The target is the quinol monooxygenase YgiN from Bacteroidota.

Target sequence: MIQSKENIVITATYQVGEENLPVVLELLRQVQSLSVLESGCMYYQAHQTMENPGEIFLYEIYENEKALNQHRLSQHFQEIVVQQIVPLLQSRNVSILKPII

Starting nanobody, numbered sequentially along the chain: QVQLQESGGGLVQAGGSLRLSCAASGRTDILKIMGWFRQAPGKEREFVATINTSDGKTYYTDSVKGRFTISRDNAKNTVYLQMNSLKPDDTAVYYCAAGLEAGLDYSRLSGYDYWGQGTQVTVSS

Predicted starting complex, target first:
């Protein structure tokens, strides 16, 4: 999975109200299927906490900073994540991580 | 829900000045940082300057310190980049950017969520 110290790991936690959960999950499915097609995206998976369905956890790995930047400038990130998902969230927490080993 | 519109780009001779504007519309109250990046042909988009919307602190990349000034108007929805002593190396498309989180690295593209369409700045020798 991790192959280099240059790899960039993204974790994100979304809190989503019950009303918006079905549409956020569908939008995340679309983002995930487009993100895994990016040449620099090594892994992309949205998760739902088993006991708290309104809590979503994203785990993403990009080859390097350039690949992460290309993802965040992509049409599917801008038009789906930023313009459609983010307004439906109660909260978003994003961490940008470097592998230690 | 947030849109950013740049203006003020153009052609200028070396040593000249330009002032860029970035108007934000929509839910601008959620924006925690606003700033500028630039992209020269064949290069990566790079950080230029940013301002924290709550405390007004400003940050600049080293190559523009002393020449560029970022500011925000009293309405808090427009950010300006005053560019003085322009050099040919400043030629690029300049993008306005805004982020929802102030705690991320302001000098990285990944710290910003919203982007404008860009305005061309060309500095002739």
């Amino acid at each position: 999975m991790i192959q280099s110290k240059e790899n960039i790991v993204i974790t994100a936690t979304y809190q989503v109200g019950e009303e918006n959960l079905p549409v956020v999950l569908e939008l995340l499915r679309q983002v995930q299927s487009l993100s895994v097609l990016e040449s620099g995206c090594m892994y992309y998976q949205a998760h739902q906490t088993m006991e708290n369905p309104g809590e979503i956890f994203l785990y993403e790995i990009y080859e390097n900073e350039k690949a992460l930047n290309q993802h965040r400038l992509s049409q599917h990130f801008q038009e789906i994540v930023v313009q459609q998902i983010v307004p439906l969230l109660q909260s978003r927490n994003v961490s940008i991580l470097k592998p230690i080993i | 829900q947030v849109q950013l519109q740049e203006s003020g780009g153009g052609l200028v001779q070396a040593g000249g000045s330009l002032r860029l504007s970035c108007a934000a519309s929509g839910r601008t109250d959620i924006l925690k940082i606003m700033g500028w990046f630039r992209q020269a042909p064949g290069k990566e988009r790079e950080f230029v300057a940013t301002i924290n919307t709550s405390d007004g602190k400003t940050y600049y990349t080293d190559s523009v310190k002393g020449r560029f000034t970022i500011s925000r108007d009293n309405a808090k929805n427009t950010v300006y980049l005053q560019m003085n002593s322009l050099k040919p190396d400043d030629t690029a498309v300049y993008y306005c950017a805004a982020g929802l989180e102030a705690g991320l690295d302001y000098s990285r593209l990944s710290g910003y969520d919203y982007w404008g369409q860009g305005t061309q700045v060309t500095v002739s020798s």

All the structures and binding effects described here come from computation rather than experiment.

The first design makes Leu109→Tyr in the binder's CDR3, and it comes out far behind the start in the prediction. The leucine lies against Asn69 and Leu73 on a target helix, whereas with tyrosine the nanobody cannot be placed reliably. A rigid ring with a polar tip may fit that surface poorly, though there are no dependable new contacts to confirm it.

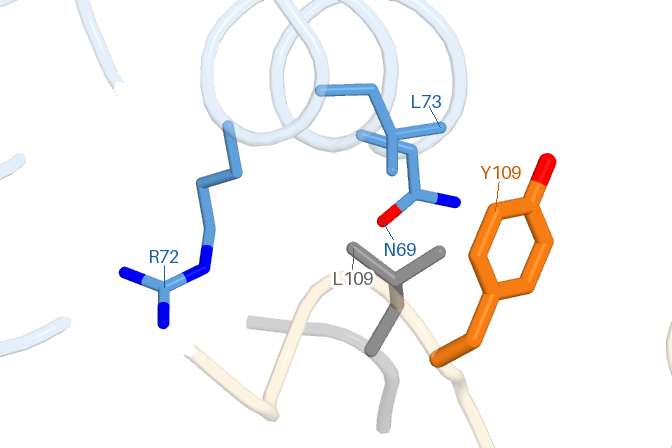
Leu109→Tyr beside target Asn69, Arg72 and Leu73, with the old side chain in gray, the new one in orange and the target's residues in blue. Here and below, any dashes link polar atoms that lie close in one sampled model; some don't hold up in repeat predictions, and the text doesn't count them.

Pairing Leu109→Ile with Tyr114→Asp, again on the starting sequence, is predicted to be very harmful. Binder Tyr114, also in CDR3, normally covers target Val82, and no convincing arrangement emerges for the mutant. Aspartate would bring charge to a nonpolar contact, and isoleucine branches closer to the backbone than leucine, so either could be responsible.

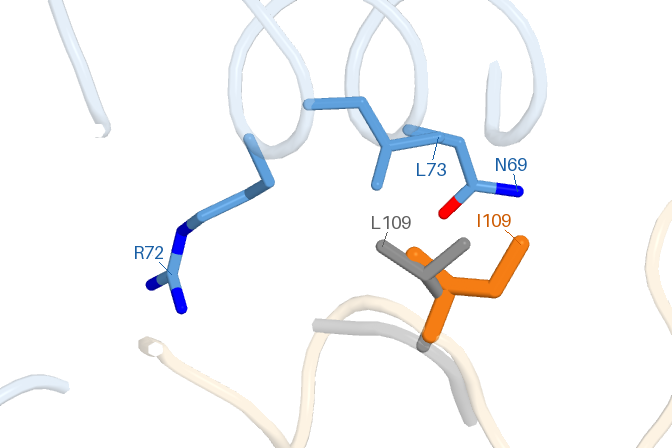
Leu109→Ile, shown with target Asn69, Arg72 and Leu73.

With Tyr112→Trp and Tyr114→Ile in CDR3, the design falls far behind the start. Binder residue 112 only grazes target Arg72 in either form, and Ile114 still meets target Val82. The loop picks up contacts with target Val86, Asn93 and Asn69, but binder Leu109 leaves target Leu73 and framework Glu44 loses its packing against target Lys66. The cost may lie in that loosened hold on the helix, though it cannot be assigned to either mutation.

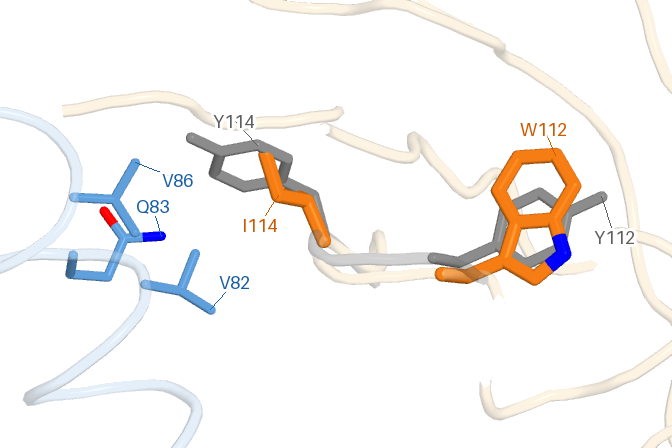
Tyr114→Ile and Tyr112→Trp, with target Val82, Gln83 and Val86.

The CDR3 mutations Glu101→Leu and Arg108→His together are predicted to do considerable harm. In the start, binder Glu101 forms a salt bridge with target Arg92, and binder Arg108 with target Glu65. Both bridges go: the leucine settles against target Arg72, Val94 and Ile96, while the histidine hardly reaches target Asn69. The nanobody shifts, and its framework Glu44 and Arg45 lose their packing on target Lys66 and Leu73. The new contacts apparently cannot repay these losses.

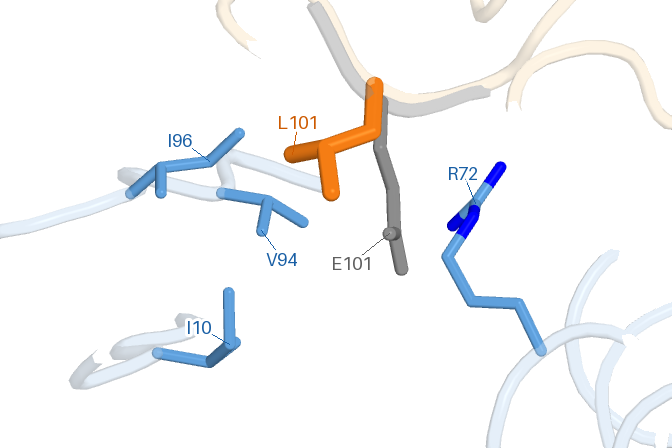
Glu101→Leu among target Ile10, Arg72, Val94 and Ile96, with the old binder superimposed on the new pose.

Glu101→Tyr alone also ends up far behind the start. A neutral ring cannot reproduce the salt bridge to target Arg92, and the modelled placement becomes uncertain. Lost charge and added bulk are both plausible causes.

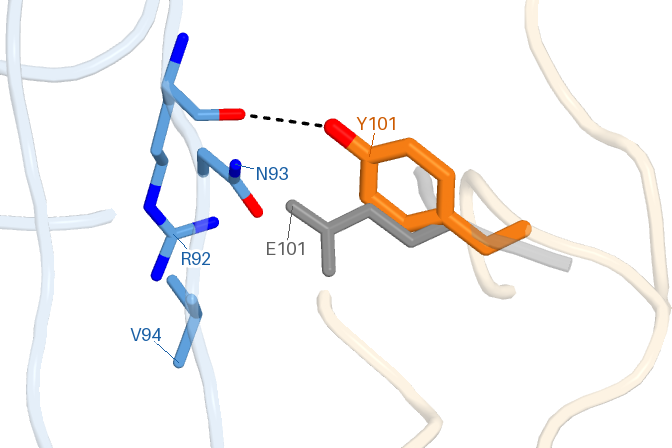
Glu101→Tyr near target Arg92, Asn93 and Val94.

For Leu109→Trp, the prediction is strongly harmful. The leucine's fit against target Asn69 and Leu73 gives way to a complex too uncertain to interpret. As with tyrosine, I suspect that a broad, flat ring is the wrong shape here, however hydrophobic it is.

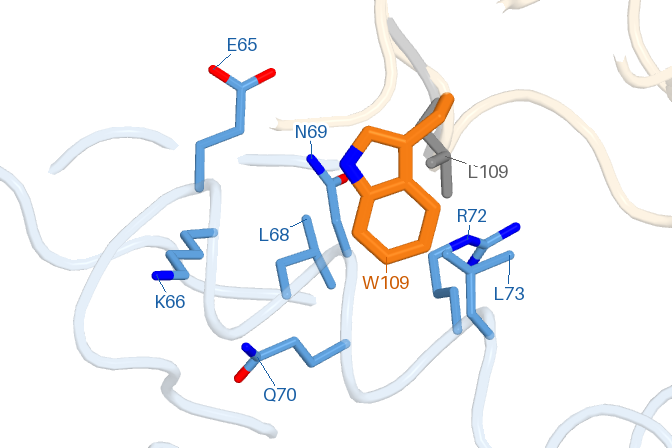
Leu109→Trp laid onto the earlier design's pose, beside target residues including Glu65, Asn69, Arg72 and Leu73.

Leu109→His comes out behind the starting design. Histidine keeps no lasting contact where leucine touched target Asn69 and Leu73, and the nanobody moves. Binder Arg27, Leu100 and Leu104 find new partners, but the packing of binder Glu44 and Arg45 goes, along with the bridge from Arg108 to target Glu65. This suggests that Leu109 helps seat that whole side of the nanobody.

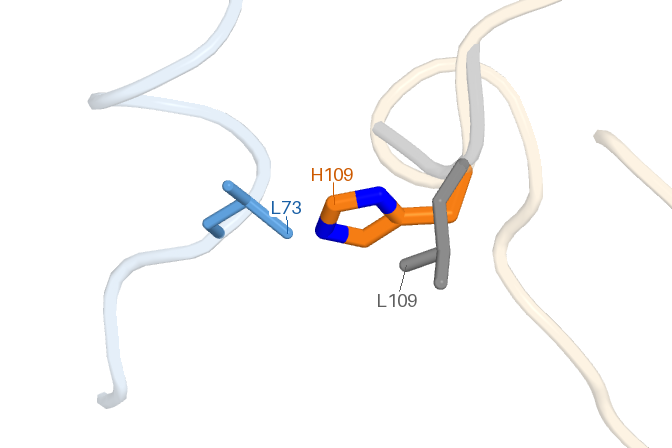
Leu109→His and target Leu73, with the old binder overlaid on the new pose.

Combining Leu109→Trp with Tyr114→Leu leaves the design far behind the start. The original side chains rest on target Asn69, Leu73 and Val82, while their replacements yield no trustworthy structure. Since the tryptophan does this by itself, we learn little about leucine at binder position 114.

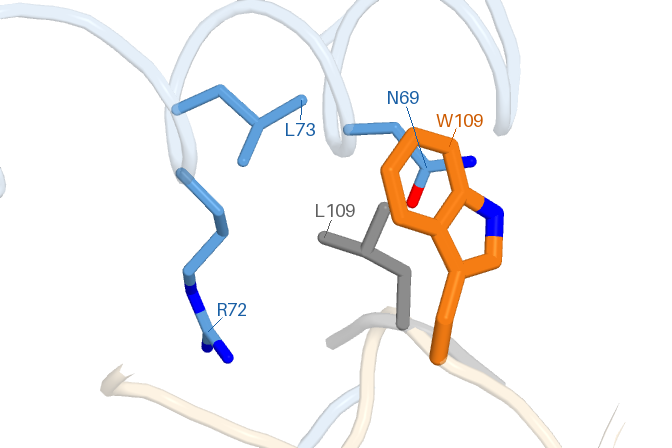
Leu109→Trp alongside target Asn69, Arg72 and Leu73.

Elsewhere in CDR3, Leu104→Met is predicted to be harmful. The leucine just brushes Val94 on a target strand, and the longer, more flexible methionine reaches target Ile96. That looks like reasonable hydrophobic packing, so the contacts do not explain the result.

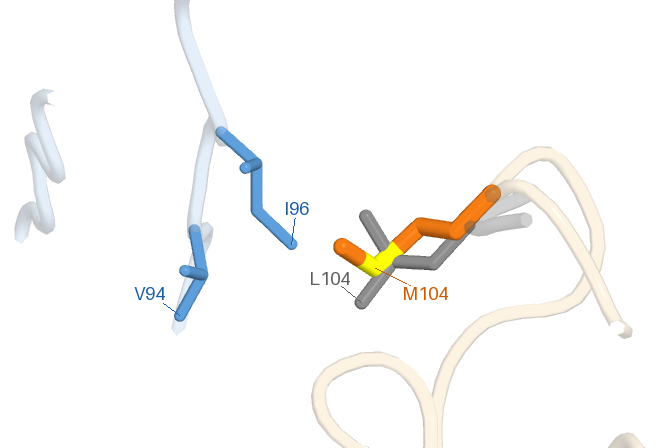
Leu104→Met with target Val94 and Ile96.

Leu109→Glu puts the design behind the start in the prediction. The glutamate gives up target Asn69 and Leu73 and finds no stable partner, as one might expect of a carboxylate facing a partly nonpolar surface. Much as with histidine, the nanobody shifts, gaining contacts around target Val86, Pro87 and Leu89 while losing its framework packing on target Lys66 and Leu73 and the bridge to target Glu65.

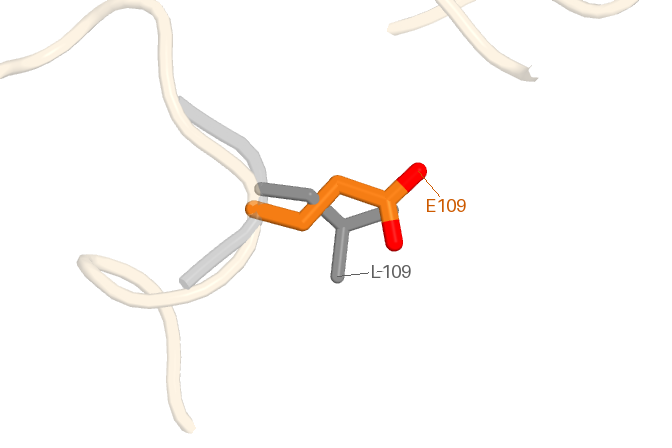
Leu109→Glu with the old binder laid onto the new pose and no target residue near enough to draw.

One position along, Ser110→Glu is predicted to be very harmful. The serine sits against target Leu68, and its backbone hydrogen-bonds to target Arg72. Glutamate keeps that bond but lies on target Asn69 and Leu73, the surface that binder Leu109 uses in the start. In the shifted complex, binder Glu101 gains a bridge to target Arg72, while Arg108 loses its bridge and Glu44 and Arg45 lose their packing. The site probably cannot house a long, charged side chain.

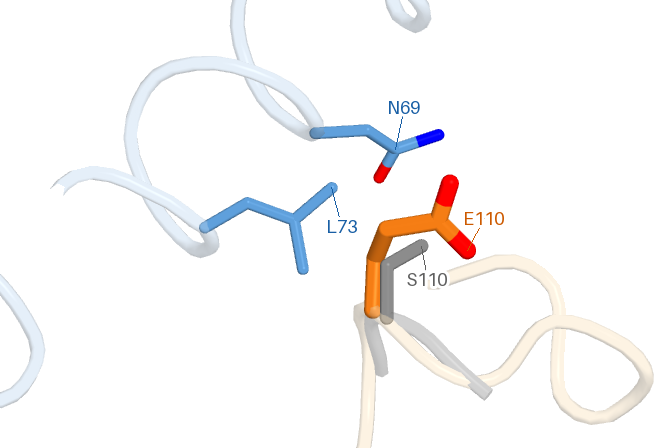
Ser110→Glu beside target Asn69 and Leu73, with the old binder superimposed on the new pose.

A design carrying Arg108→Tyr and Asp113→Glu in CDR3 lands far behind the start. Binder Asp113 originally bridges to target Arg72 and Arg92, with a backbone hydrogen bond to target Gln78. Glutamate, despite the same charge, merely lies against target Val82, and Tyr108 trades the bridge to target Glu65 for packing on Asn69. The nanobody shifts again. Side-chain length may matter at 113, but the lost arginine could equally drive the change.

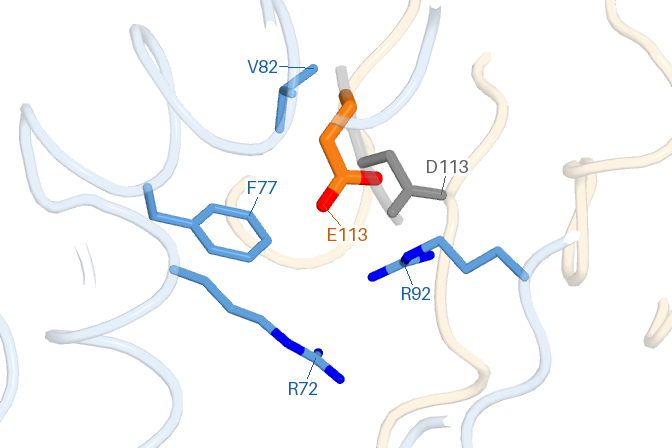
Asp113→Glu amid target Arg72, Phe77, Val82 and Arg92.

Ser110→Leu together with Asp113→Asn is strongly harmful in the prediction. No reliable complex remains in which to follow the old contacts with target Leu68, Arg72, Gln78 and Arg92. Leucine may crowd the serine's niche, and neutral asparagine cannot form salt bridges with the arginines, but these effects are not separated.

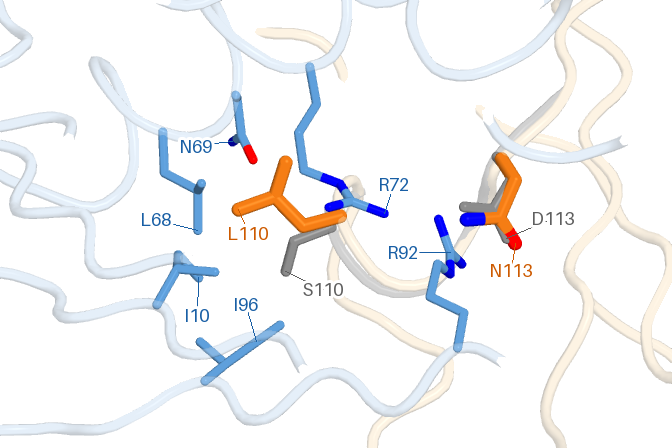
Asp113→Asn and Ser110→Leu laid onto the earlier design's pose, with target residues including Leu68, Asn69, Arg72 and Arg92.

Lys57→Arg in CDR2 with Glu101→Asp in CDR3 comes out ahead of the start and becomes the running best. Binder residue 57 has no persistent contact before or after. The shorter acid at 101 gives up the bridge to target Arg92 and only skims target Val94. These contacts offer no clear reason for the gain, although this substitution, unlike leucine or tyrosine, keeps the negative charge near the target's arginines.

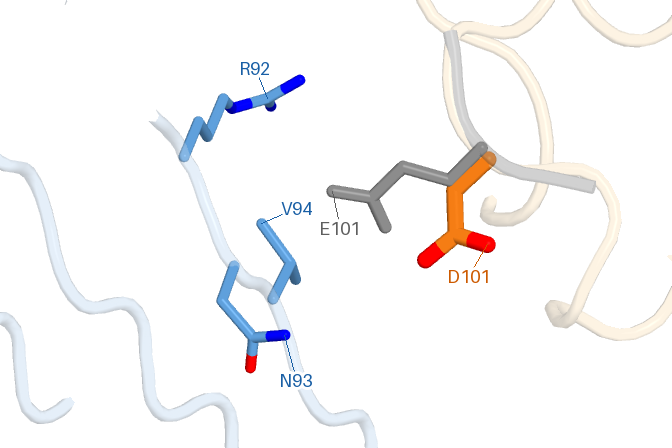
Glu101→Asp near target Arg92, Asn93 and Val94.

Added to that running best, Ser110→Ala is predicted to be helpful and is carried forward. Alanine retains the contact with target Leu68 and the backbone hydrogen bond to target Arg72, and now packs against that arginine too. The gain comes despite the loss of backbone hydrogen bonds from binder Val2 to target Gln83 and binder Tyr112 to target Arg72, and of binder Asp113's bridge to Arg72. Taken with the glutamate and leucine designs, this points to a tight site suited to a small, nonpolar group.

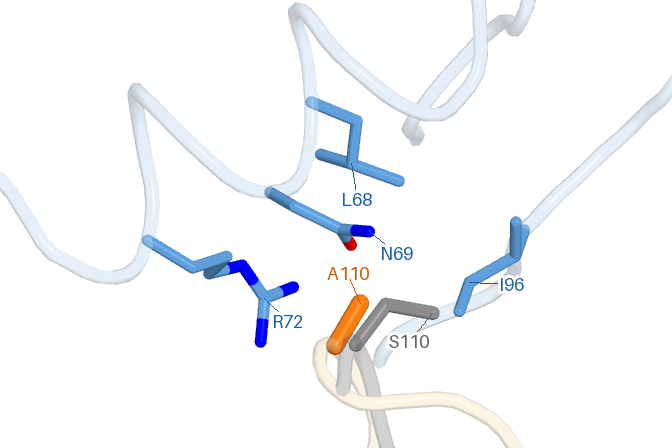
Ser110→Ala with target Leu68, Asn69, Arg72 and Ile96.

Leu100→Ile and Tyr106→Gly, both in CDR3, move the design ahead of the running best, and both are kept. Where the leucine made only glancing contact with target Val86 and Arg92, isoleucine rests against Arg92. Binder Asp101 gains a salt bridge to that arginine, and both it and binder Leu104 now pack against target Val94. Residue 106 has no regular partner in either form, but glycine could let the loop settle closer to the strand, so either mutation may contribute.

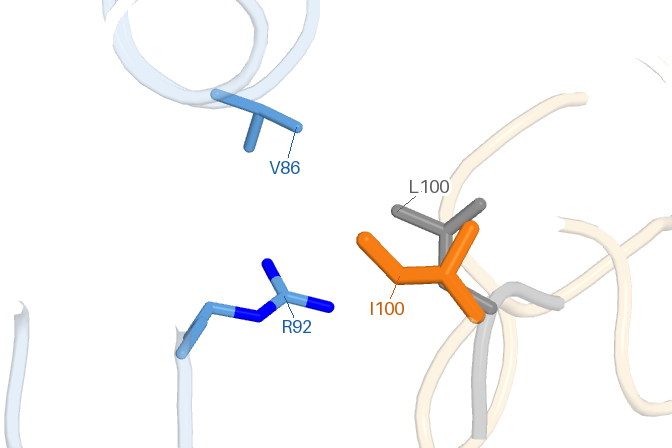
Leu100→Ile beside target Val86 and Arg92.

In CDR2, Asn52→Ser with the reversion Arg57→Lys is predicted to be harmless, coming out about level with the running best, which stays unchanged. Neither position holds a sustained contact with the target before or after. This hints that the earlier gain owed more to Glu101→Asp than to Lys57→Arg, though the accompanying mutation prevents a clean comparison.

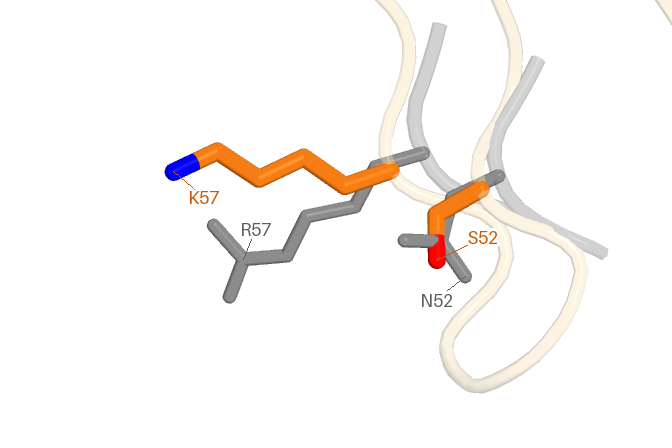
Asn52→Ser and Arg57→Lys, with no target residue close enough to show.

The best design overall carries Lys57→Arg, Leu100→Ile, Glu101→Asp, Tyr106→Gly and Ser110→Ala. It comes out far ahead of the start in the prediction, with a confidently modelled interface.

Final sequence: QVQLQESGGGLVQAGGSLRLSCAASGRTDILKIMGWFRQAPGKEREFVATINTSDGRTYYTDSVKGRFTISRDNAKNTVYLQMNSLKPDDTAVYYCAAGIDAGLDGSRLAGYDYWGQGTQVTVSS

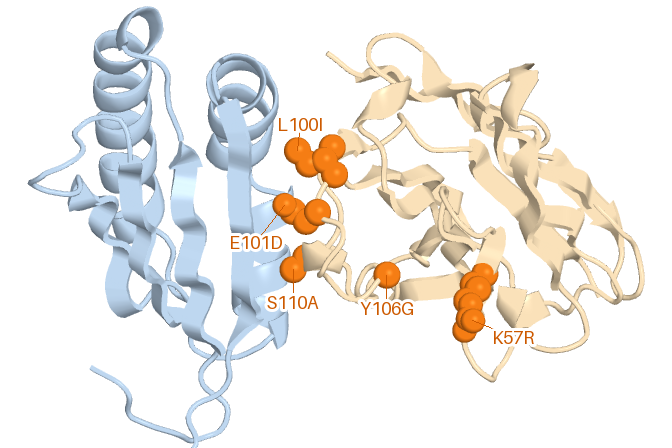
The whole final complex, with the target in pale blue, the binder in pale orange and the side chains that differ from the start as orange spheres.

The predictions favor a binder whose CDR3 spans the target's helices and the neighboring strand, with support from the framework. On the helical side, they favor leucine at binder position 109 against target Asn69 and Leu73, and a small residue at 110, alanine being the best tried, against target Leu68 and Arg72. Around these, the best design keeps binder Arg108 paired with target Glu65, binder Glu44 with target Lys66, binder Arg45 and Trp115 on target Leu73, and binder Tyr114 on target Val82, although none of these was tested alone.

On the strand side, the favored combination has short acids at binder positions 101 and 113 pairing with target Arg92, isoleucine at 100 against that same arginine, and leucine at 104 over target Val94 and Ile96, with glycine at 106 possibly easing the loop's fit. The predictions argue against aromatic or charged residues at 109, long side chains at 110, methionine at 104 and bulky neutral residues at 101. They also disfavor trading away the hold on the target helix from Glu65 to Leu73, even when new contacts appear elsewhere.